# Substitutions in a nanobody against an iron-sulfur cluster assembly accessory protein

Target, an iron-sulfur cluster assembly accessory protein from Clostridia: MEFTFDEKAKNALNELIENSSEEYVRIKVFYGCGRPAYDLYPDFKSDEDEEVIISGIKFVVNKKDVRACNKLEIKYDKEVFNKGFYIRDLD

Starting nanobody, numbered sequentially along the chain: DVQLQESGGGSVQAGGSLTLSCTASGLTFSMYVMGWYRQAPGKERELIATINGVGYTYYKDSVQGRFIITRDNTGDNTKSTVTLQMNRLKPEDTAVYYCNTGDLQTQEQTWGQGTRVTVSS

All structures and changes in binding here come from computation, and none is measured.

## 1. M31I/V54S/G102A

Against the starting parent, M31I/V54S/G102A is predicted to lose on binding. In CDR1, I31 keeps target A37 but gives up target F30. In CDR2, S54 loses target Y41, and nearby binder Y56 comes off target P42 and K83. Closer packing of CDR3 A102 against target F81 apparently cannot make up for the lost contacts.

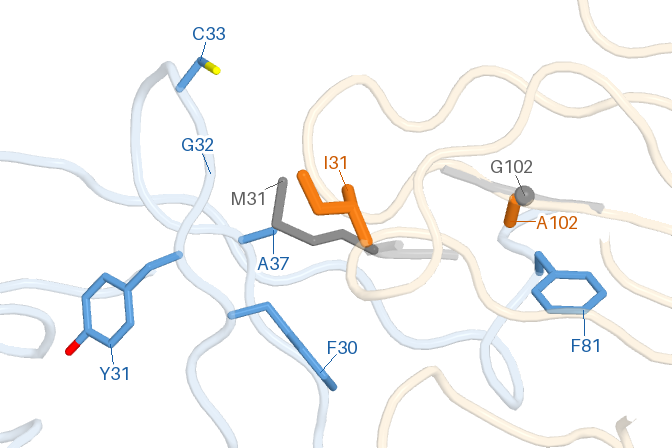
M31I and G102A near target F30, A37 and F81, with old side chains gray, new ones orange and target residues blue. Throughout, dashed lines are the polar contacts of just the one model drawn; the text counts only contacts that most of the models share.

## 2. T50W/Y58G/G102M

In this binder, T50W/Y58G/G102M sharply reduces predicted binding. The candidate has no reliable placement on the target. It removes the CDR2 tyrosine that rests against target K83 and adds bulk at two positions with little or no target contact, so lost packing and crowding are both plausible causes.

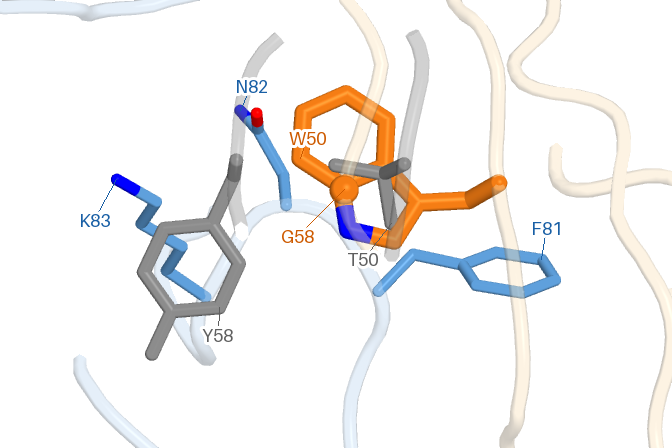
T50W and Y58G beside target F81, N82 and K83.

## 3. Y56L/G102A/D103Y

It would seem that Y56L/G102A/D103Y leaves computed affinity much lower. In the parent, Y56 lies against target Y41, P42 and K83, while binder G102 and D103 only graze target F81. Leucine may be a poor substitute for the broad ring, but the modelled complex is too uncertain to show it.

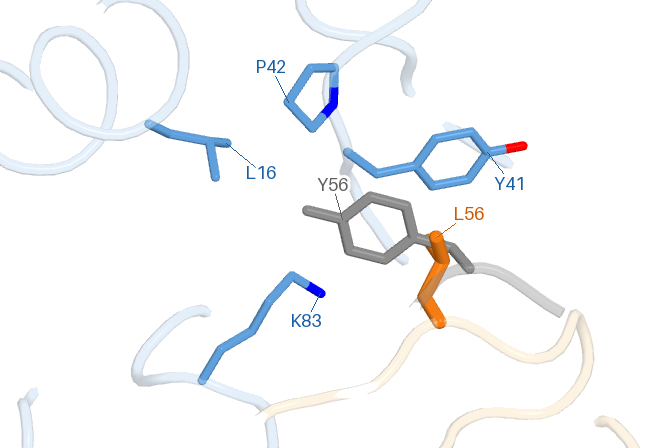
Y56L with target L16, Y41, P42 and K83.

## 4. T50M/Q105I

The predicted verdict on T50M/Q105I is a loss. Binder Q105, in CDR3, hydrogen-bonds to the backbone of target C33 and R35. Isoleucine has no side-chain amide and settles against target A37 instead. Binder M50 gains contact with target N82 and K83, but the missing hydrogen bonds may matter more.

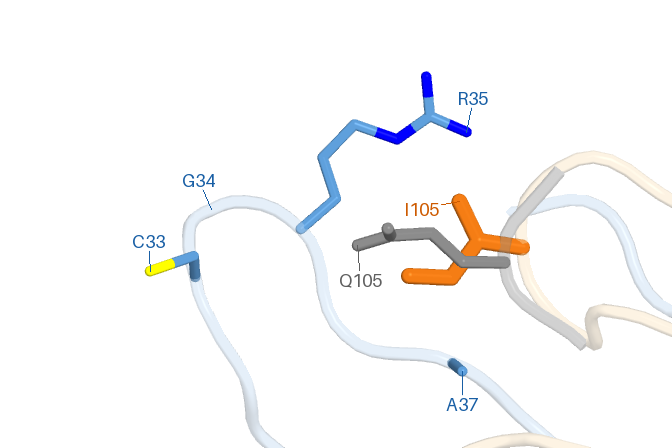
Q105I beside target C33, G34, R35 and A37.

## 5. M31F/L104F/Q107R

Predicted binding after M31F/L104F/Q107R is greatly reduced. No dependable bound arrangement emerges. The parent's L104 fits among target F30, D39 and F81, where a rigid ring may be too large, and R107 brings a charge to a binder position that touches target F81. The three effects cannot be separated.

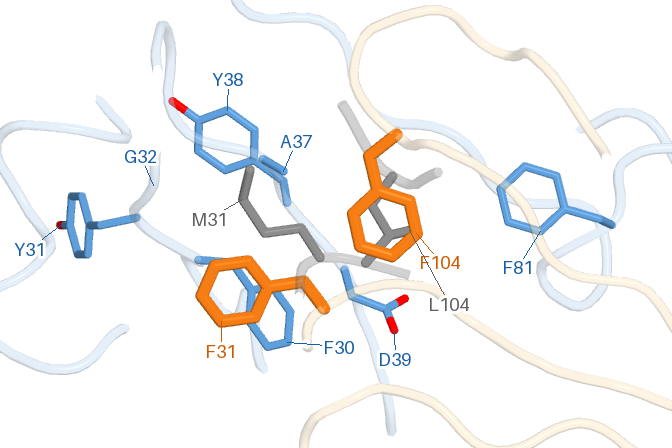
L104F and M31F laid onto the parent's pose, near target F30, A37, D39 and F81.

## 6. T28I/M31F

Against the parent, T28I/M31F likely wins on modelled binding. Binder F31 meets target F30 and A37 as methionine does, and an aromatic ring may match that nonpolar strand surface better. Binder position 28 makes no lasting contact before or after, while binder L104 picks up target N82. The contacts point toward M31F, although it is not tested alone. This candidate becomes the parent.

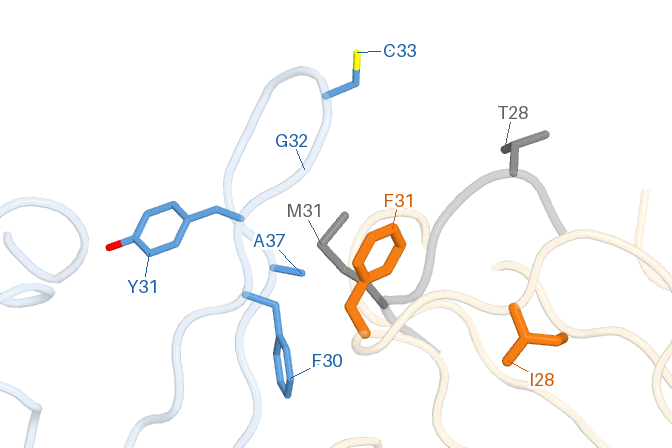
M31F and T28I with target F30, Y31, G32, C33 and A37.

## 7. S30G/G53S/D103N

In this binder, S30G/G53S/D103N boosts predicted binding. The substituted residues do little directly: binder G30 and S53 brush target F30, and binder N103 brushes target F81. Nearby, however, binder F29 now reaches target G32 and C33, and binder F31 adds target Y31. Glycine may let CDR1 settle closer to this target loop. All three substitutions carry forward.

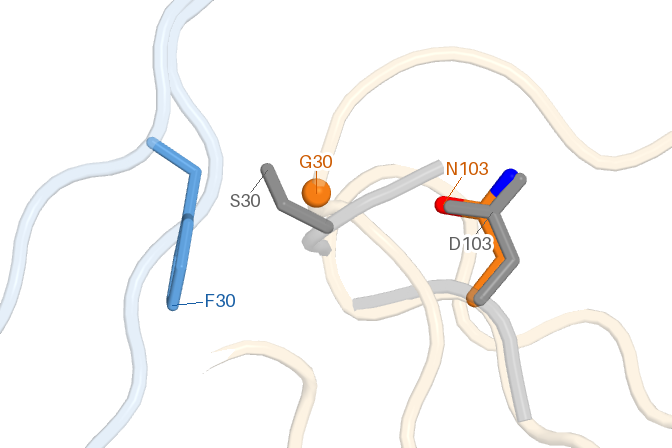
S30G and D103N shown with target F30.

## 8. G30M/Y58D/N103E

G30M/Y58D/N103E would seem to leave predicted affinity far lower. The parent's Y58 touches target L16 and K83, whereas aspartate keeps only the lysine. Binder M30 leans on target F30, but binder F29 leaves target G32 and C33, and binder E103 remains marginal. A negative charge near the lysine does not appear to repay the lost packing.

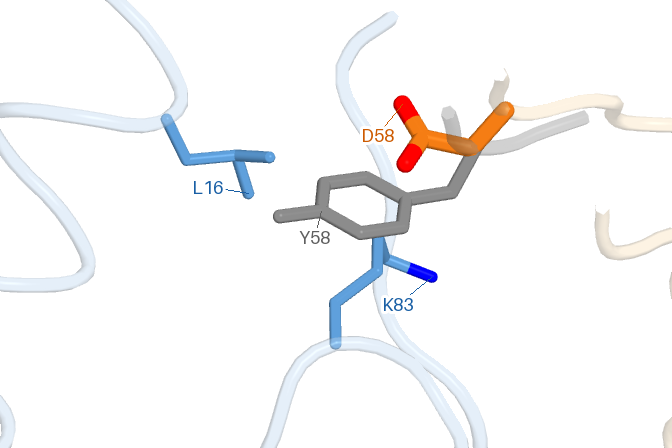
Y58D with target L16 and K83.

## 9. G30R/Y56F/L104W

For G30R/Y56F/L104W, the computed verdict is a large loss. The binder cannot be placed with confidence. In the parent, L104 is bordered by target F30, Y38, D39 and F81, so tryptophan may overfill the site. The added arginine and the missing tyrosine hydroxyl could also contribute.

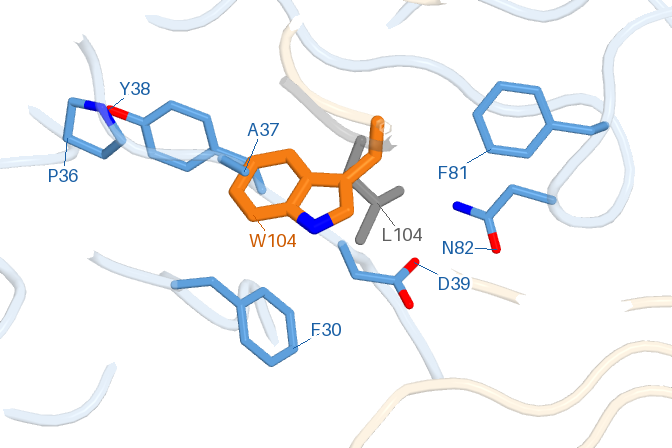
L104W laid onto the parent's pose, among target F30, Y38, D39 and F81.

## 10. G30F/Y56F/L104N

Binding after G30F/Y56F/L104N is expected to be much weaker. Again the complex is unresolved. Asparagine is close to leucine in size but puts a polar amide among the target's aromatic rings, which suggests that binder position 104 needs nonpolar character as well as fit. Y56F is shared with the previous candidate and remains another possible cause.

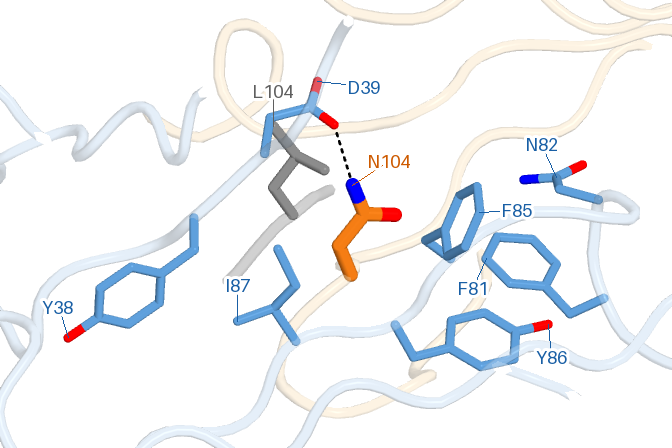
L104N near target Y38, D39, F81 and N82.

## 11. G30L/N52F/Y58T

Against the parent, G30L/N52F/Y58T loses heavily on predicted binding. Binder F52 trades the asparagine's hydrogen bond to target D39 for contact with target L40, and binder T58 reaches neither target L16 nor K83. Binder L30 only skims target F30. New CDR3 contacts with target N82 and Y86 seem insufficient to offset the disruption of CDR2.

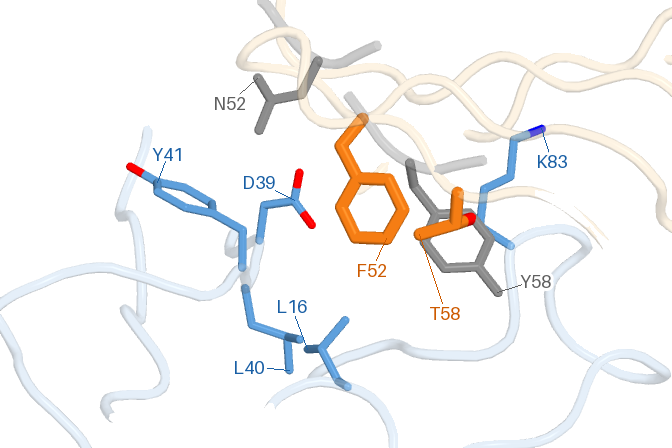
N52F and Y58T with target L16, D39, L40 and K83.

## 12. F29L/F31V

In this binder, F29L/F31V reduces computed binding. The parent's F31 spreads over target F30, Y31, G32 and A37, while valine hardly reaches even the first of them. Binder L29 also lets go of target G32 and C33. With both rings gone, CDR1 probably covers too little of the target.

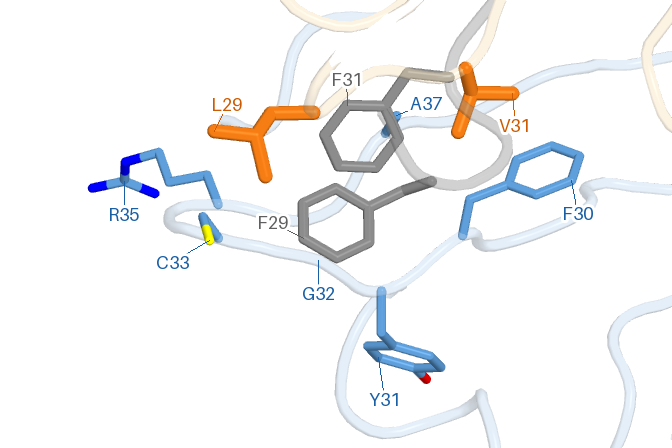
F31V and F29L beside target F30, Y31, G32, C33 and A37.

## 13. V33L/V54W/Y58K

It would seem that V33L/V54W/Y58K leaves modelled affinity far lower. Without a trustworthy complex, only the parent's contacts offer clues. Binder V33 touches target F81 and N82, and binder V54 touches target F30, so larger residues may crowd both sites. Binder K58 would also put a like charge near target K83.

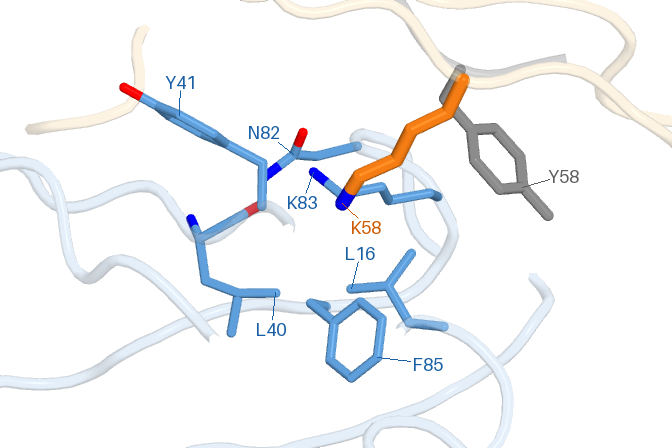
Y58K laid onto the parent's pose, near target L16, Y41 and K83.

## 14. F29L/G30S/N100H

The predicted verdict on F29L/G30S/N100H is a gain. Binder L29 again loses target G32 and C33, but this time binder I28 takes them over and binder F31 is retained. In CDR3, H100 rests against target F81, which asparagine only grazes, while binder V33 loses that contact. The restored binder S30 lightly touches target F30 and Y31.

Framework E44 also no longer sits near the like charge of target E79, though losing candidates share that relief. The histidine ring and the handover within CDR1 are plausible contributors, neither tested in isolation. This candidate becomes the parent.

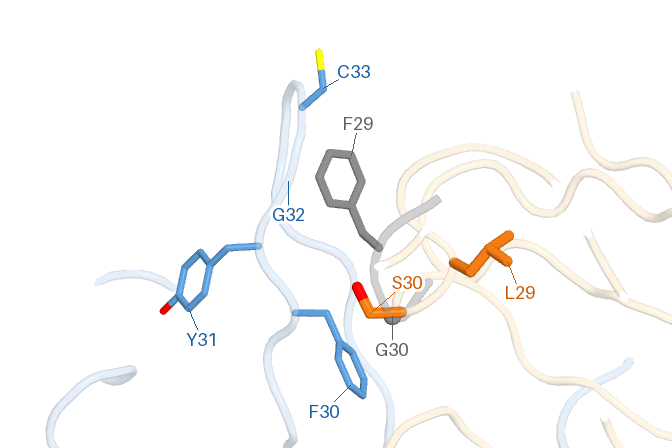
F29L and G30S with target F30, Y31, G32 and C33.

## 15. F31H/Y58R

Computed binding after F31H/Y58R is sharply reduced. The more polar binder H31 keeps target F30 and A37 but loses target Y31 and G32, and binder I28 slips off the same loop. Binder R58 still touches target K83, now pairing two positive charges. Either change could account for the loss.

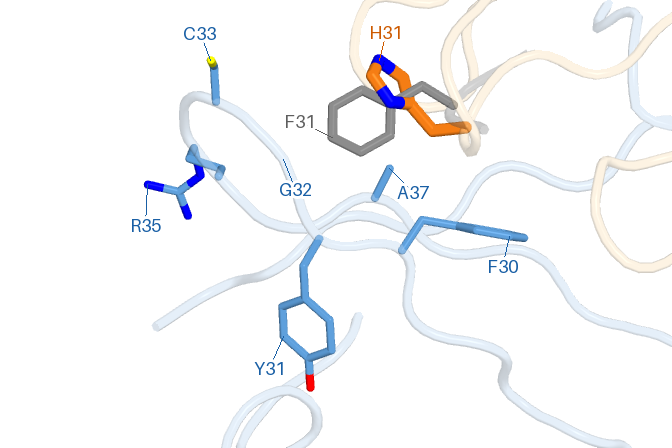
F31H near target F30, Y31, G32 and A37.

## 16. S30Y/Y56A/Q107W

Against the parent, S30Y/Y56A/Q107W likely loses on predicted binding. Binder Y30 lies against target F30 and Y31 and hydrogen-bonds to the latter's backbone, while binder W107 adds target V80. However, binder A56 loses target P42 and K83, and binder I28 loses target G32 and C33. The new contacts appear to be worth less than the old.

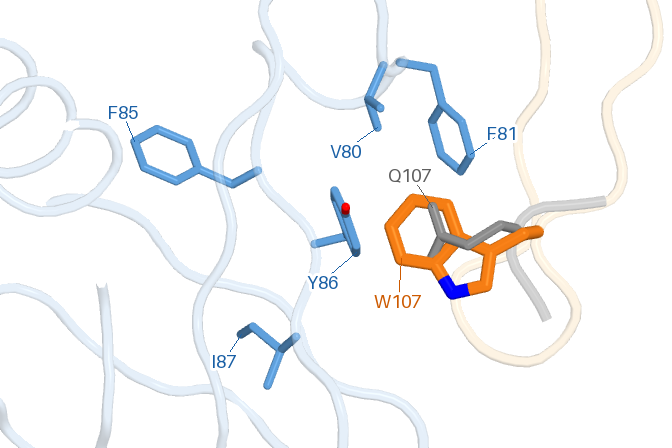
Q107W with target V80, F81 and Y86.

## 17. S30L/Y56S/N103V

In this binder, S30L/Y56S/N103V greatly reduces expected binding. No convincing complex is modelled. The parent's S30 and N103 make only glancing contact, so removing the ring that covers target Y41, P42 and K83 is the natural suspect. Yet the candidate with Y56A still docks, so the other substitutions may share the responsibility.

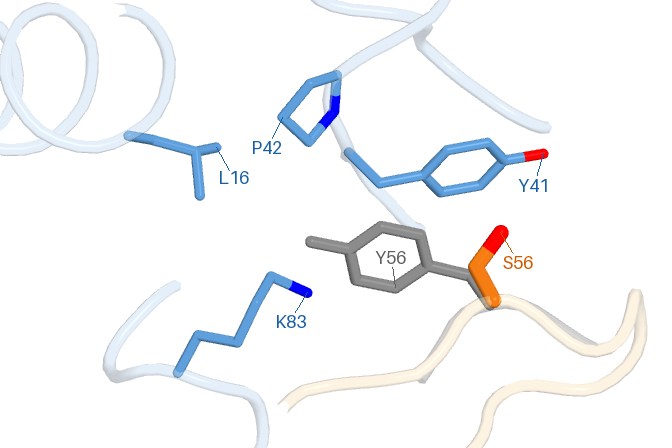
Y56S laid onto the parent's pose, near target L16, Y41, P42 and K83.

## What the target wants from a binder

Candidate 14 is the best overall, with far better predicted binding than the start and a confidently modelled interface. It carries T28I/F29L/M31F/G53S/N100H/D103N, with position 30 back at serine.

Final sequence: DVQLQESGGGSVQAGGSLTLSCTASGLILSFYVMGWYRQAPGKERELIATINSVGYTYYKDSVQGRFIITRDNTGDNTKSTVTLQMNRLKPEDTAVYYCHTGNLQTQEQTWGQGTRVTVSS

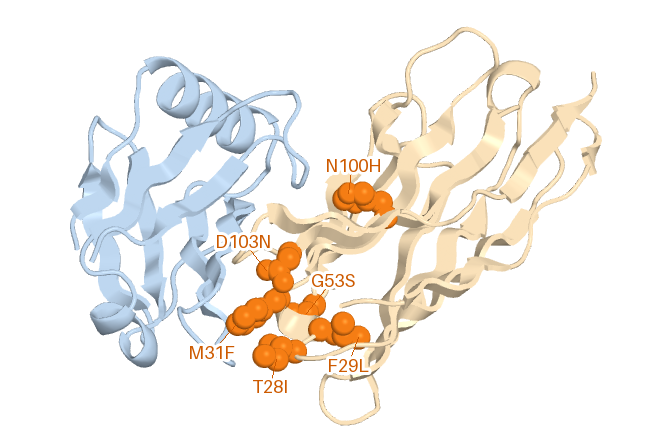
The whole final complex, with the target pale blue, the binder pale orange and side chains that differ from the start as orange spheres.

The predictions favor nonpolar cover from CDR1: phenylalanine at binder 31 over target F30, Y31, G32 and A37, with binder I28 on target G32 and C33. In CDR2 they favor valine at 54 against target F30 and Y41, tyrosine at 56 across target Y41, P42 and K83, and tyrosine at 58 against the same lysine. In CDR3 they favor leucine at 104 against target F30 and D39, with binder H100, Q107 and Q109 around target F81. Amide side chains supply the hydrogen bonds, from binder N52 to target D39 and from binder Q105 to the backbone of target C33 and R35.

The predictions disfavor binders with isoleucine, valine or histidine at 31, hydrophobic residues at 52 or 105, a bulky or polar residue at 104, or replacements for Y56 or Y58, including either charge at 58. Because every candidate combines substitutions, these preferences are inferences from the pattern of outcomes.